The target is a GNAT family acetyltransferase from Eubacteriales, or possibly one domain of it.

Target sequence: MNENEIYYAYEMIYDKAAVSESNIECVGFDKTYIQDYMAIYNEAFYPMRKALDIKPFNWYSEENAVLEKADDTYMLIKDGKLIGAVVCYGNEIDDLFVKASEQGKGYGRELLLWGMNHIREKNGEPITLHVAAWNQGACALYQSIGFIVINKEKIK

Starting binder: MELEVVKVILPFPIFKFPAGERIEAVLLTLKEAKEFVKEMREKGFRVYRRQAFVERDGKERQATAIIIYDPETGEFELAGSYILDR

The predicted pose of the binder on its target:
């Protein structure tokens, strides 16, 4: 990847009829975990936002900002702890993140698959997402599932 | 109710809307935004939410921008925004 490519965002689409099953089960937004959600979100996205100078580096400082998305937010909770989340908004996978200490265990893939299946329970429309090219791991995951890049836009 | 138009700034680009530019949009309450989104989806629009800032009273306030896409025309519009910090 050339050094300027990291300053792009990709729009990706999944337009296949079938979606693989997920091995996890998510629950709807549970406000008892709202402070954990804010902290985990901020920690998960901080390296990218810092590297790309996308301010503020910590987006969530108030619970109201989380609550506005609550109806579309799904949580992976294990042993009373928030592991990660996926936001399904219309046909878009909006936010997808895993607690830093739980990364590298396949939860990102399972959350993605869970969110895709959740969207497909509502309709068969193409599924879209946006991802910074900076996040090569996430880009590789999405492509391995079957998402293809249909557009790229310069961040700066 | 009176429509207030504000300047909306996206920290991250989406579709034709670049980051950092001031874009005019209607200022909504969260309740109004939810009703608007429901109406737009019933009419066949795709609706997107994006992190944003609204310039108001000499300050930048954290906000959500609402972008709609009309599949019949292929047009995107930054149609509204609502402020998150109260």
């Amino acid at each position: 990847m050339n050094e300027n490519e990291i300053y792009y965002a990709y729009e990706m689409i999944y337009d296949k009829a079938a979606v693989s099953e997920s091995n996890i089960e998510c629950v709807g937004f549970d406000k008892t975990y709202i402070q954990d959600y804010m902290a985990i979100y901020n920690e998960a996205f901080y390296p990218m936002r810092k590297a790309l100078d996308i301010k503020p580096f910590n987006w969530y400082s108030e619970e109201n900002a989380v609550l506005e998305k609550a109806d579309d937010t799904y949580m992976l909770i294990k042993d009373g702890k928030l592991i990660g989340a996926v936001v399904c908004y219309g046909n878009e996978i909006d936010d997808l993140f895993v607690k830093a200490s739980e990364q590298g265990k396949g939860y990102g893939r399972e959350l993605l698959l869970w969110g895709m299946n959740h969207i497909r329970e509502k309709n068969g429309e193409p599924i879209t997402l946006h991802v910074a090219a900076w996040n090569q791991g996430a880009c590789a995951l999405y492509q391995s599932i079957g998402f293809i890049v249909i557009n790229k836009e310069k961040i700066k | 109710m009176e429509l207030e138009v504000v300047k909306v700034i996206l920290p991250f680009p989406i579709f034709k809307f670049p980051a950092g530019e001031r874009i005019e949009a209607v200022l909504l309450t969260l309740k109004e935004a939810k009703e608007f989104v429901k109406e737009m989806r019933e009419k066949g629009f795709r609706v997107y939410r994006r992190q944003a800032f609204v310039e108001r009273d000499g300050k930048e306030r954290q906000a959500t921008a609402i972008i709609i896409y009309d599949p019949e025309t292929g047009e995107f519009e930054l149609a509204g925004s609502y402020i998150l910090d109260r």

Every structure and every change in binding described here is computed, not measured.

## R49K and Q51W

The first candidate alters two residues in the binder's third strand. Arg49 forms salt bridges with target Glu68 and Asp72, hydrogen-bonds to the Glu68 backbone and lies against Lys69 and Tyr89. Gln51 hydrogen-bonds to target Tyr41 and Arg49 and touches Trp59.

Predicted affinity is far lower. The binder finds no reliable placement, so neither new contacts nor individual blame can be assigned.

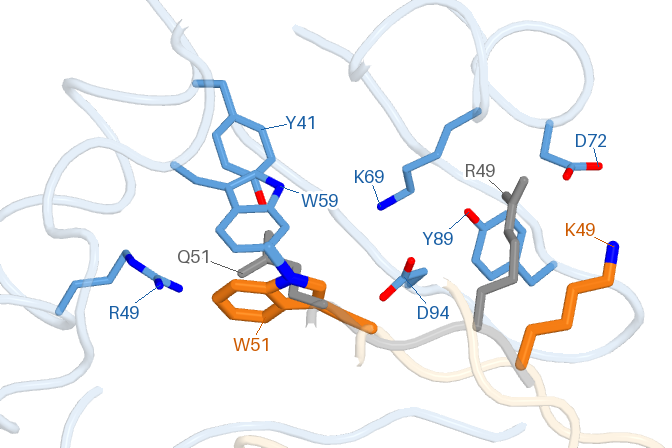
R49K and Q51W near target Tyr41, Arg49, Trp59 and Asp72, with old side chains gray, new ones orange and target residues blue. These views use one predicted model apiece and draw its polar contacts as dashes; the text counts only contacts that most of the models share.

## Y48R and R49Y

Binder Tyr48 only grazes target Tyr89 and Glu92, while its neighbor Arg49 holds Glu68 and Asp72.

The pair is predicted to diminish binding. The new Arg48 rests against target Glu92, and Tyr49 keeps only the Tyr89 contact. Losing the salt bridges is a plausible cause, though binder Ile14 and Phe15 also lose contacts.

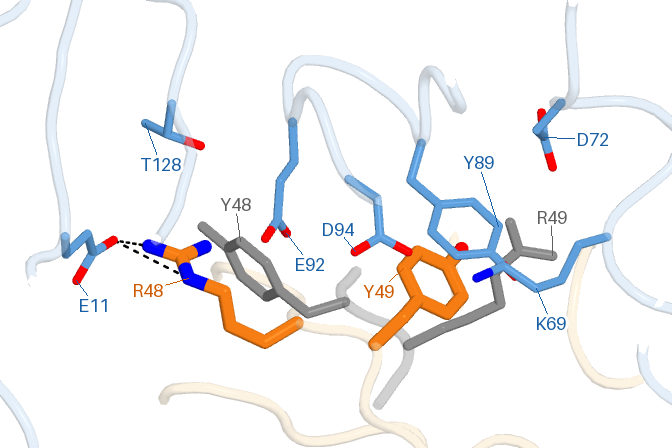
Y48R and R49Y near target Asp72, Tyr89 and Glu92.

## F15L

Phe15, in a binder loop, lies against target Glu11 and His130, and its backbone hydrogen-bonds to Glu153.

Leucine is predicted to be tolerated. It hardly reaches the target, suggesting the ring is dispensable, although binder Arg50 and Leu84 gain packing that may compensate.

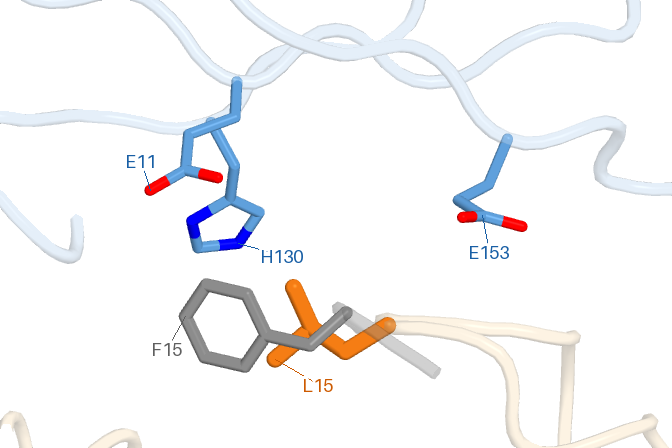
F15L with target Glu11, His130 and Glu153.

## K34M

Lys34, on the binder's first helix, just brushes target Asp71.

Predicted affinity is essentially unchanged. Methionine makes no lasting contact, and the lysine's charge probably contributed little.

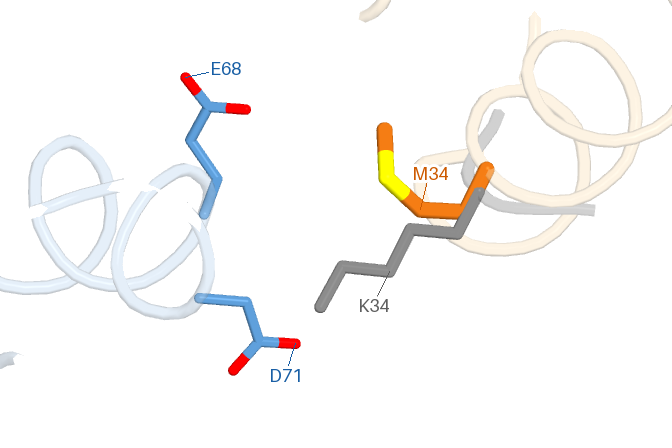
K34M with target Glu68 and Asp71.

## Q51M

This substitution removes the amide with which binder Gln51 hydrogen-bonds to target Tyr41 and Arg49.

The candidate underperforms in silico. Methionine still touches target Trp59 but makes neither hydrogen bond, and new salt bridges elsewhere do not make up the difference. The site seems to need more than hydrophobic packing.

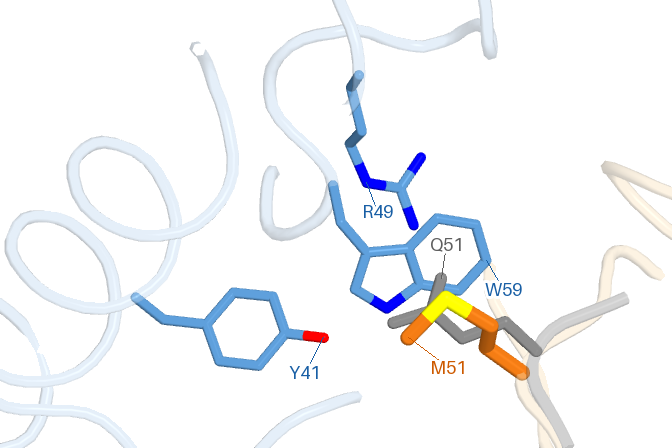
Q51M with target Tyr41, Arg49 and Trp59.

## Q51W and Y82K

Tryptophan replaces binder Gln51, the partner of target Tyr41 and Arg49. Lysine replaces Tyr82, which touches and hydrogen-bonds to target Glu68 from the fifth strand.

Together they are predicted to be severely damaging. Lys82 forms a salt bridge with Glu68. Trp51 keeps the Tyr41 bond and spreads across target Trp59, Tyr60, Glu68 and Lys69, but loses target Arg49. Its bulk may distort the fit, though either substitution could be responsible.

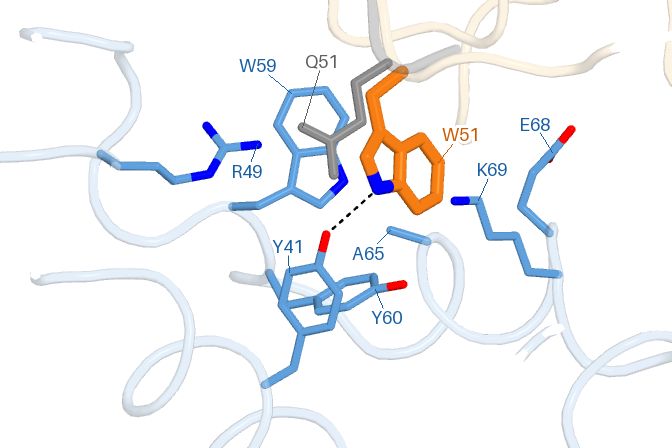
Q51W among target Tyr41, Arg49, Trp59 and Tyr60.

## A52Y and A63N

These alanines, in the binder's third and fourth strands, have only a passing contact with target Trp59.

Predicted affinity drops sharply. Neither replacement gains a foothold, and binder Phe12 and Pro13 lose their packing on target Ile54, Glu153 and Ile155. Local contacts don't explain this; larger side chains may disturb the binder's own shape.

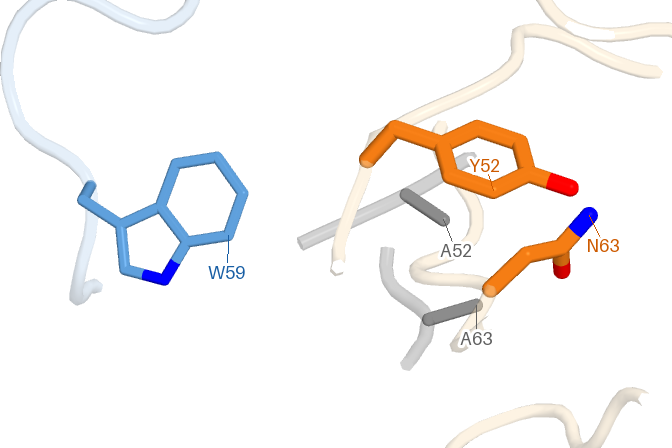
A52Y and A63N near target Trp59.

## R49Y and Q51E

Here the binder trades Arg49, paired with target Glu68 and Asp72, and Gln51, bonded to target Tyr41 and Arg49.

This candidate underperforms badly in silico. Glu51 keeps the Tyr41 bond and forms a salt bridge with target Arg49, while Tyr49 again touches only Tyr89. The missing acid pairings are a likely cost, but glutamate's own effect cannot be separated out.

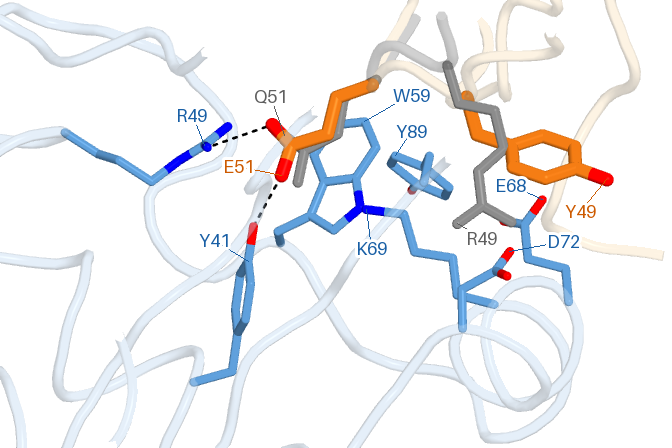
R49Y and Q51E near target Tyr41, Arg49, Glu68 and Asp72.

## Q51W

Now tryptophan is the only substitution, displacing binder Gln51 from beside target Tyr41, Arg49 and Trp59.

It is predicted to diminish binding greatly, and no dependable binding geometry emerges. Q51W could therefore account for both earlier pairs containing it, leaving R49K and Y82K unjudged. An indole is probably too large for this polar site.

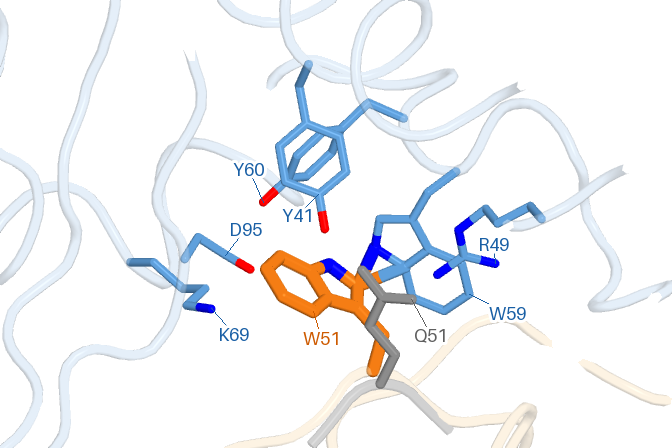
Q51W near target Tyr41, Arg49 and Trp59.

## F12I

Binder Phe12 rests on target Ile54 in a loop-to-loop contact.

Modelled binding holds steady. Isoleucine touches the same residue, so a smaller hydrophobic side chain appears sufficient.

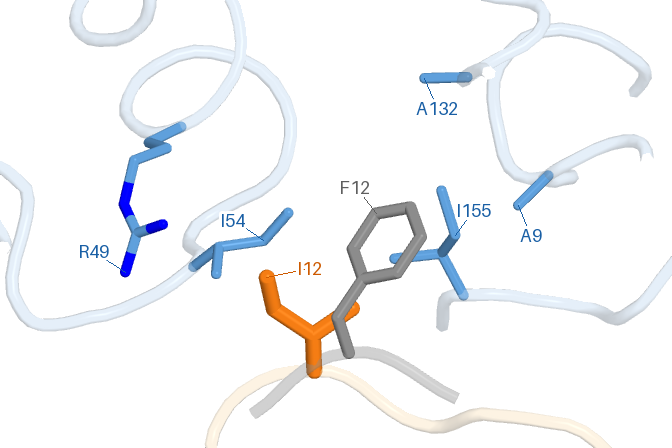
F12I near target Ile54, Ala132 and Ile155.

## I14L

In the same binder loop, Ile14 lies against target His130 and makes a backbone hydrogen bond to Glu153.

The swap is predicted to be neutral. Leucine preserves the His130 contact, and the backbone bond disappears without evident cost.

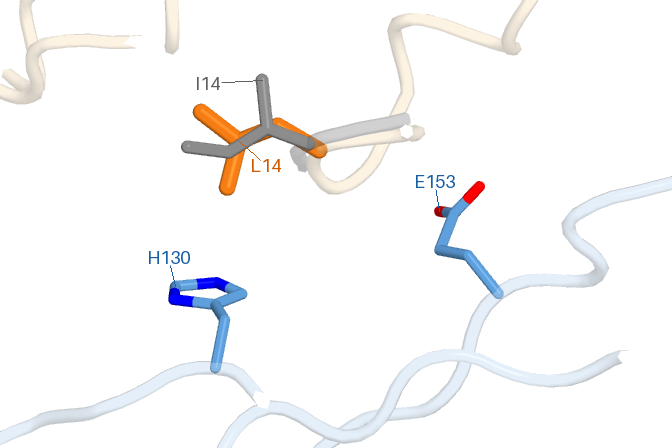
I14L with target His130 and Glu153.

## V47I

Val47, in the binder's third strand, sits against target Tyr89.

The extra carbon is predicted to be tolerated. Isoleucine scarcely meets the ring, which suggests this contact is minor.

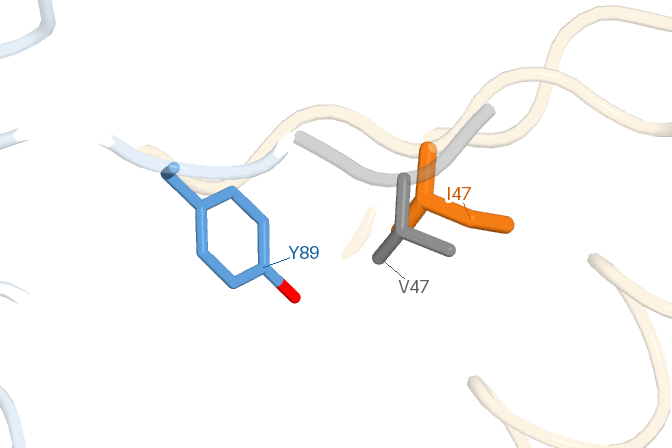
V47I beside target Tyr89.

## L84K and D85E

Near the binder's C terminus, Leu84 touches target Ala65 and Glu68, and Asp85 skims Glu62.

Predicted affinity is lower. Lys84 reaches target Asn64, Leu67 and Glu68 but leaves Ala65, Glu85 sits close to the like-charged Glu62, and binder Tyr82 loses its bond to Glu68. Repulsion and lost contacts may both contribute. The starting design remains the current lead.

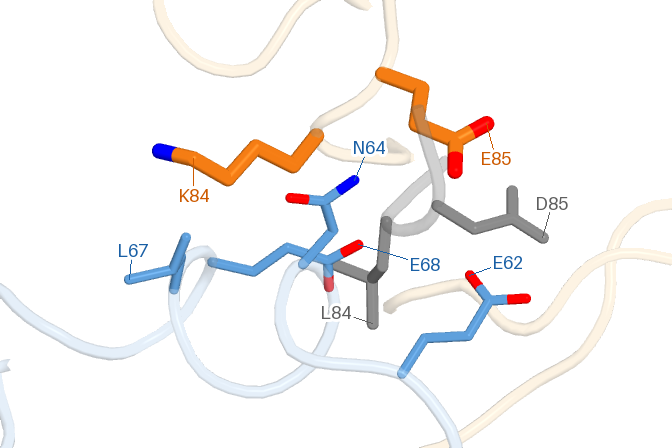
L84K and D85E near target Glu62, Asn64, Leu67 and Glu68, with the old binder overlaid on the new pose.

## R46W and F53L

Both positions lie in the binder's third strand. Arg46 hardly touches target Glu125, while Phe53 lies against Pro56 and Trp59.

The pair is predicted to boost binding, and both substitutions enter the current lead. Trp46 settles against target Asn91 and Glu125, whereas Leu53 makes only glancing contact. Binder Phe12 also moves from target Ile54 to His130, Val131 and Ala132. The broad indole surface is a plausible source of the gain, but neither substitution is tested alone.

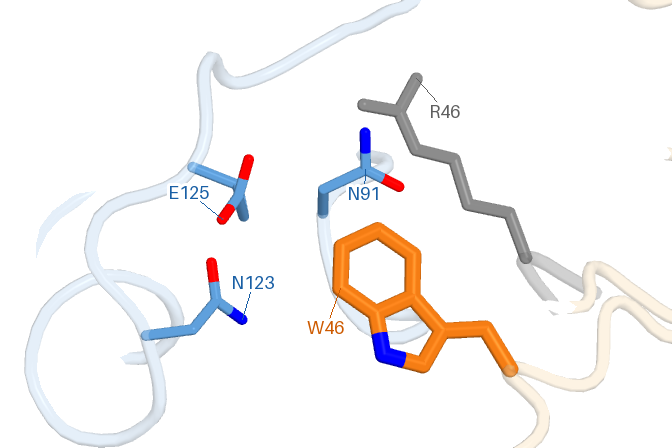
R46W with target Asn91, Asn123 and Glu125.

## A52M

In the current lead, binder Ala52 is still only marginally in touch with target Trp59.

Methionine is predicted to be damaging. It gets no better hold on Trp59, and binder Arg41 and Arg49 lose salt bridges to target Asp71. As with tyrosine here, added bulk may act indirectly.

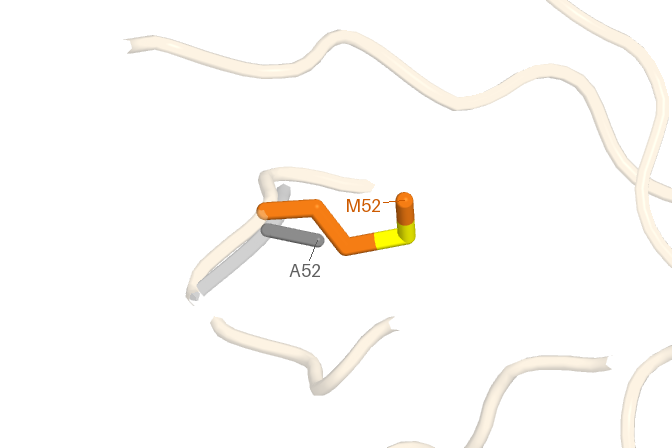
A52M, with no target residue close enough to draw.

## P11E

Binder Pro11 sits in a loop at the fringe of target Ile54 and Ile155.

The candidate performs about as well as the current lead in silico. Glutamate touches target Ile54 and Trp59 and forms a salt bridge with target Arg49. The cost of partly burying a charge may cancel those gains.

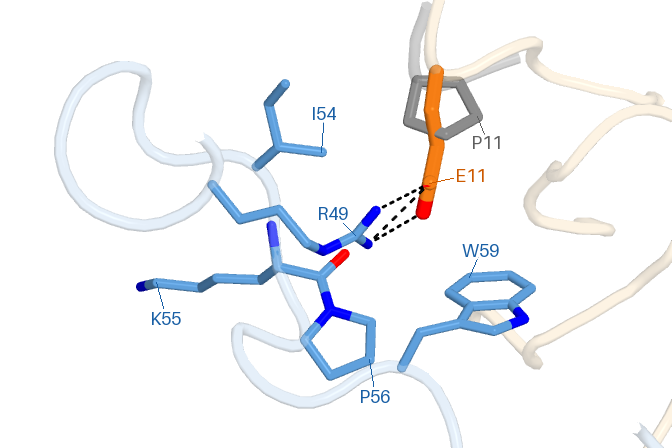
P11E with target Arg49, Ile54 and Trp59.

## F12M and L53W

Binder Phe12 now contacts target Ala9, His130, Val131, Ala132 and Ile155, while Leu53 grazes Lys55, Pro56 and Trp59.

Predicted affinity barely moves. Met12 retains only Ala132 and Ile155, while Trp53 lies against target Ile54 and Lys55 and hydrogen-bonds to the Lys55 backbone. A loss and a gain may offset each other, or both positions may be permissive.

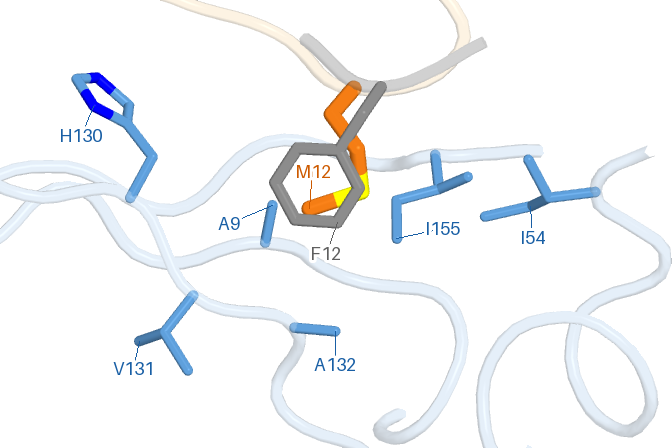
F12M near target His130, Ala132 and Ile155.

## P11L

This candidate puts leucine in place of binder Pro11, with its faint contacts to target Ile54 and Ile155.

The substitution is predicted to be advantageous and joins the current lead. Leu11 nestles against target Ile54 and Trp59, and binder Phe12 shifts onto Met48 and Ile54. Glutamate reached Ile54 and Trp59 without benefit, so the likely advantage is covering this hydrophobic patch with a nonpolar side chain.

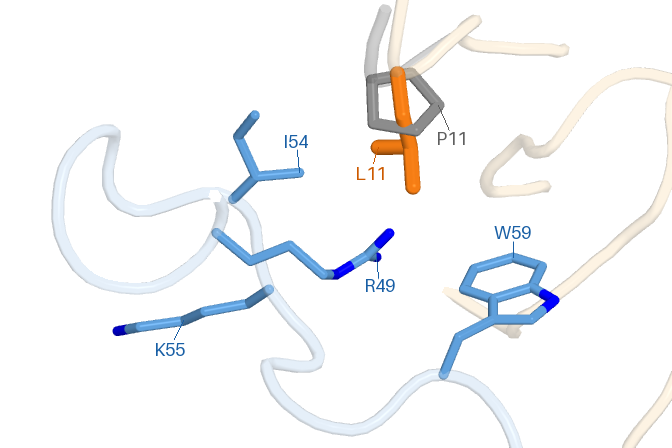
P11L with target Arg49, Ile54 and Trp59.

## What this target wants

The best design carries P11L, R46W and F53L. Its modelled interface is confident, and its predicted affinity is far higher than the starting binder's.

Final binder: MELEVVKVILLFPIFKFPAGERIEAVLLTLKEAKEFVKEMREKGFWVYRRQALVERDGKERQATAIIIYDPETGEFELAGSYILDR

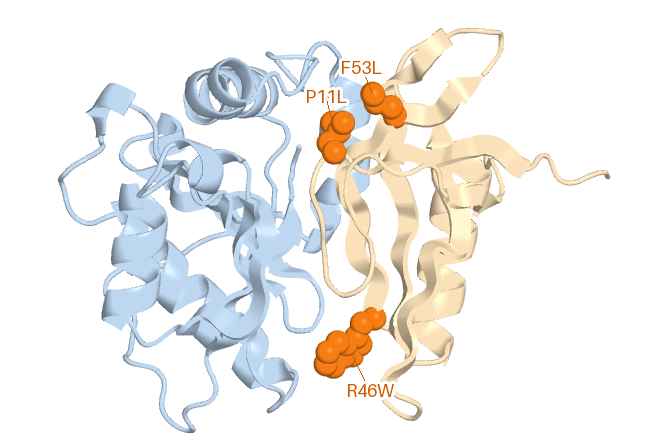
The final complex, with the target pale blue, the binder pale orange and side chains that differ from the start as orange spheres.

The predictions favor a polar core on the binder's third strand. Glutamine at 51, bonded to target Tyr41 and Arg49, outperforms both methionine and tryptophan. Arginine at 49 engages target Glu68 and Asp72, and every candidate replacing it fares worse, though always with a second substitution. Binder Gln62 and Tyr82 add hydrogen bonds to the target's Trp59 backbone and Glu68.

Around that core, the predictions favor nonpolar coverage: leucine at 11 against target Ile54 and Trp59, and tryptophan at 46, introduced with F53L, against Gly90, Asn91, Asn123 and Glu125. Binder positions 12, 14, 15 and 47 accept the hydrophobic alternatives tried.

They disfavor enlarging binder Ala52 or putting lysine and glutamate together at 84 and 85. A new salt bridge is no guarantee either, since none of those introduced at 11, 51 or 82 comes with higher predicted affinity.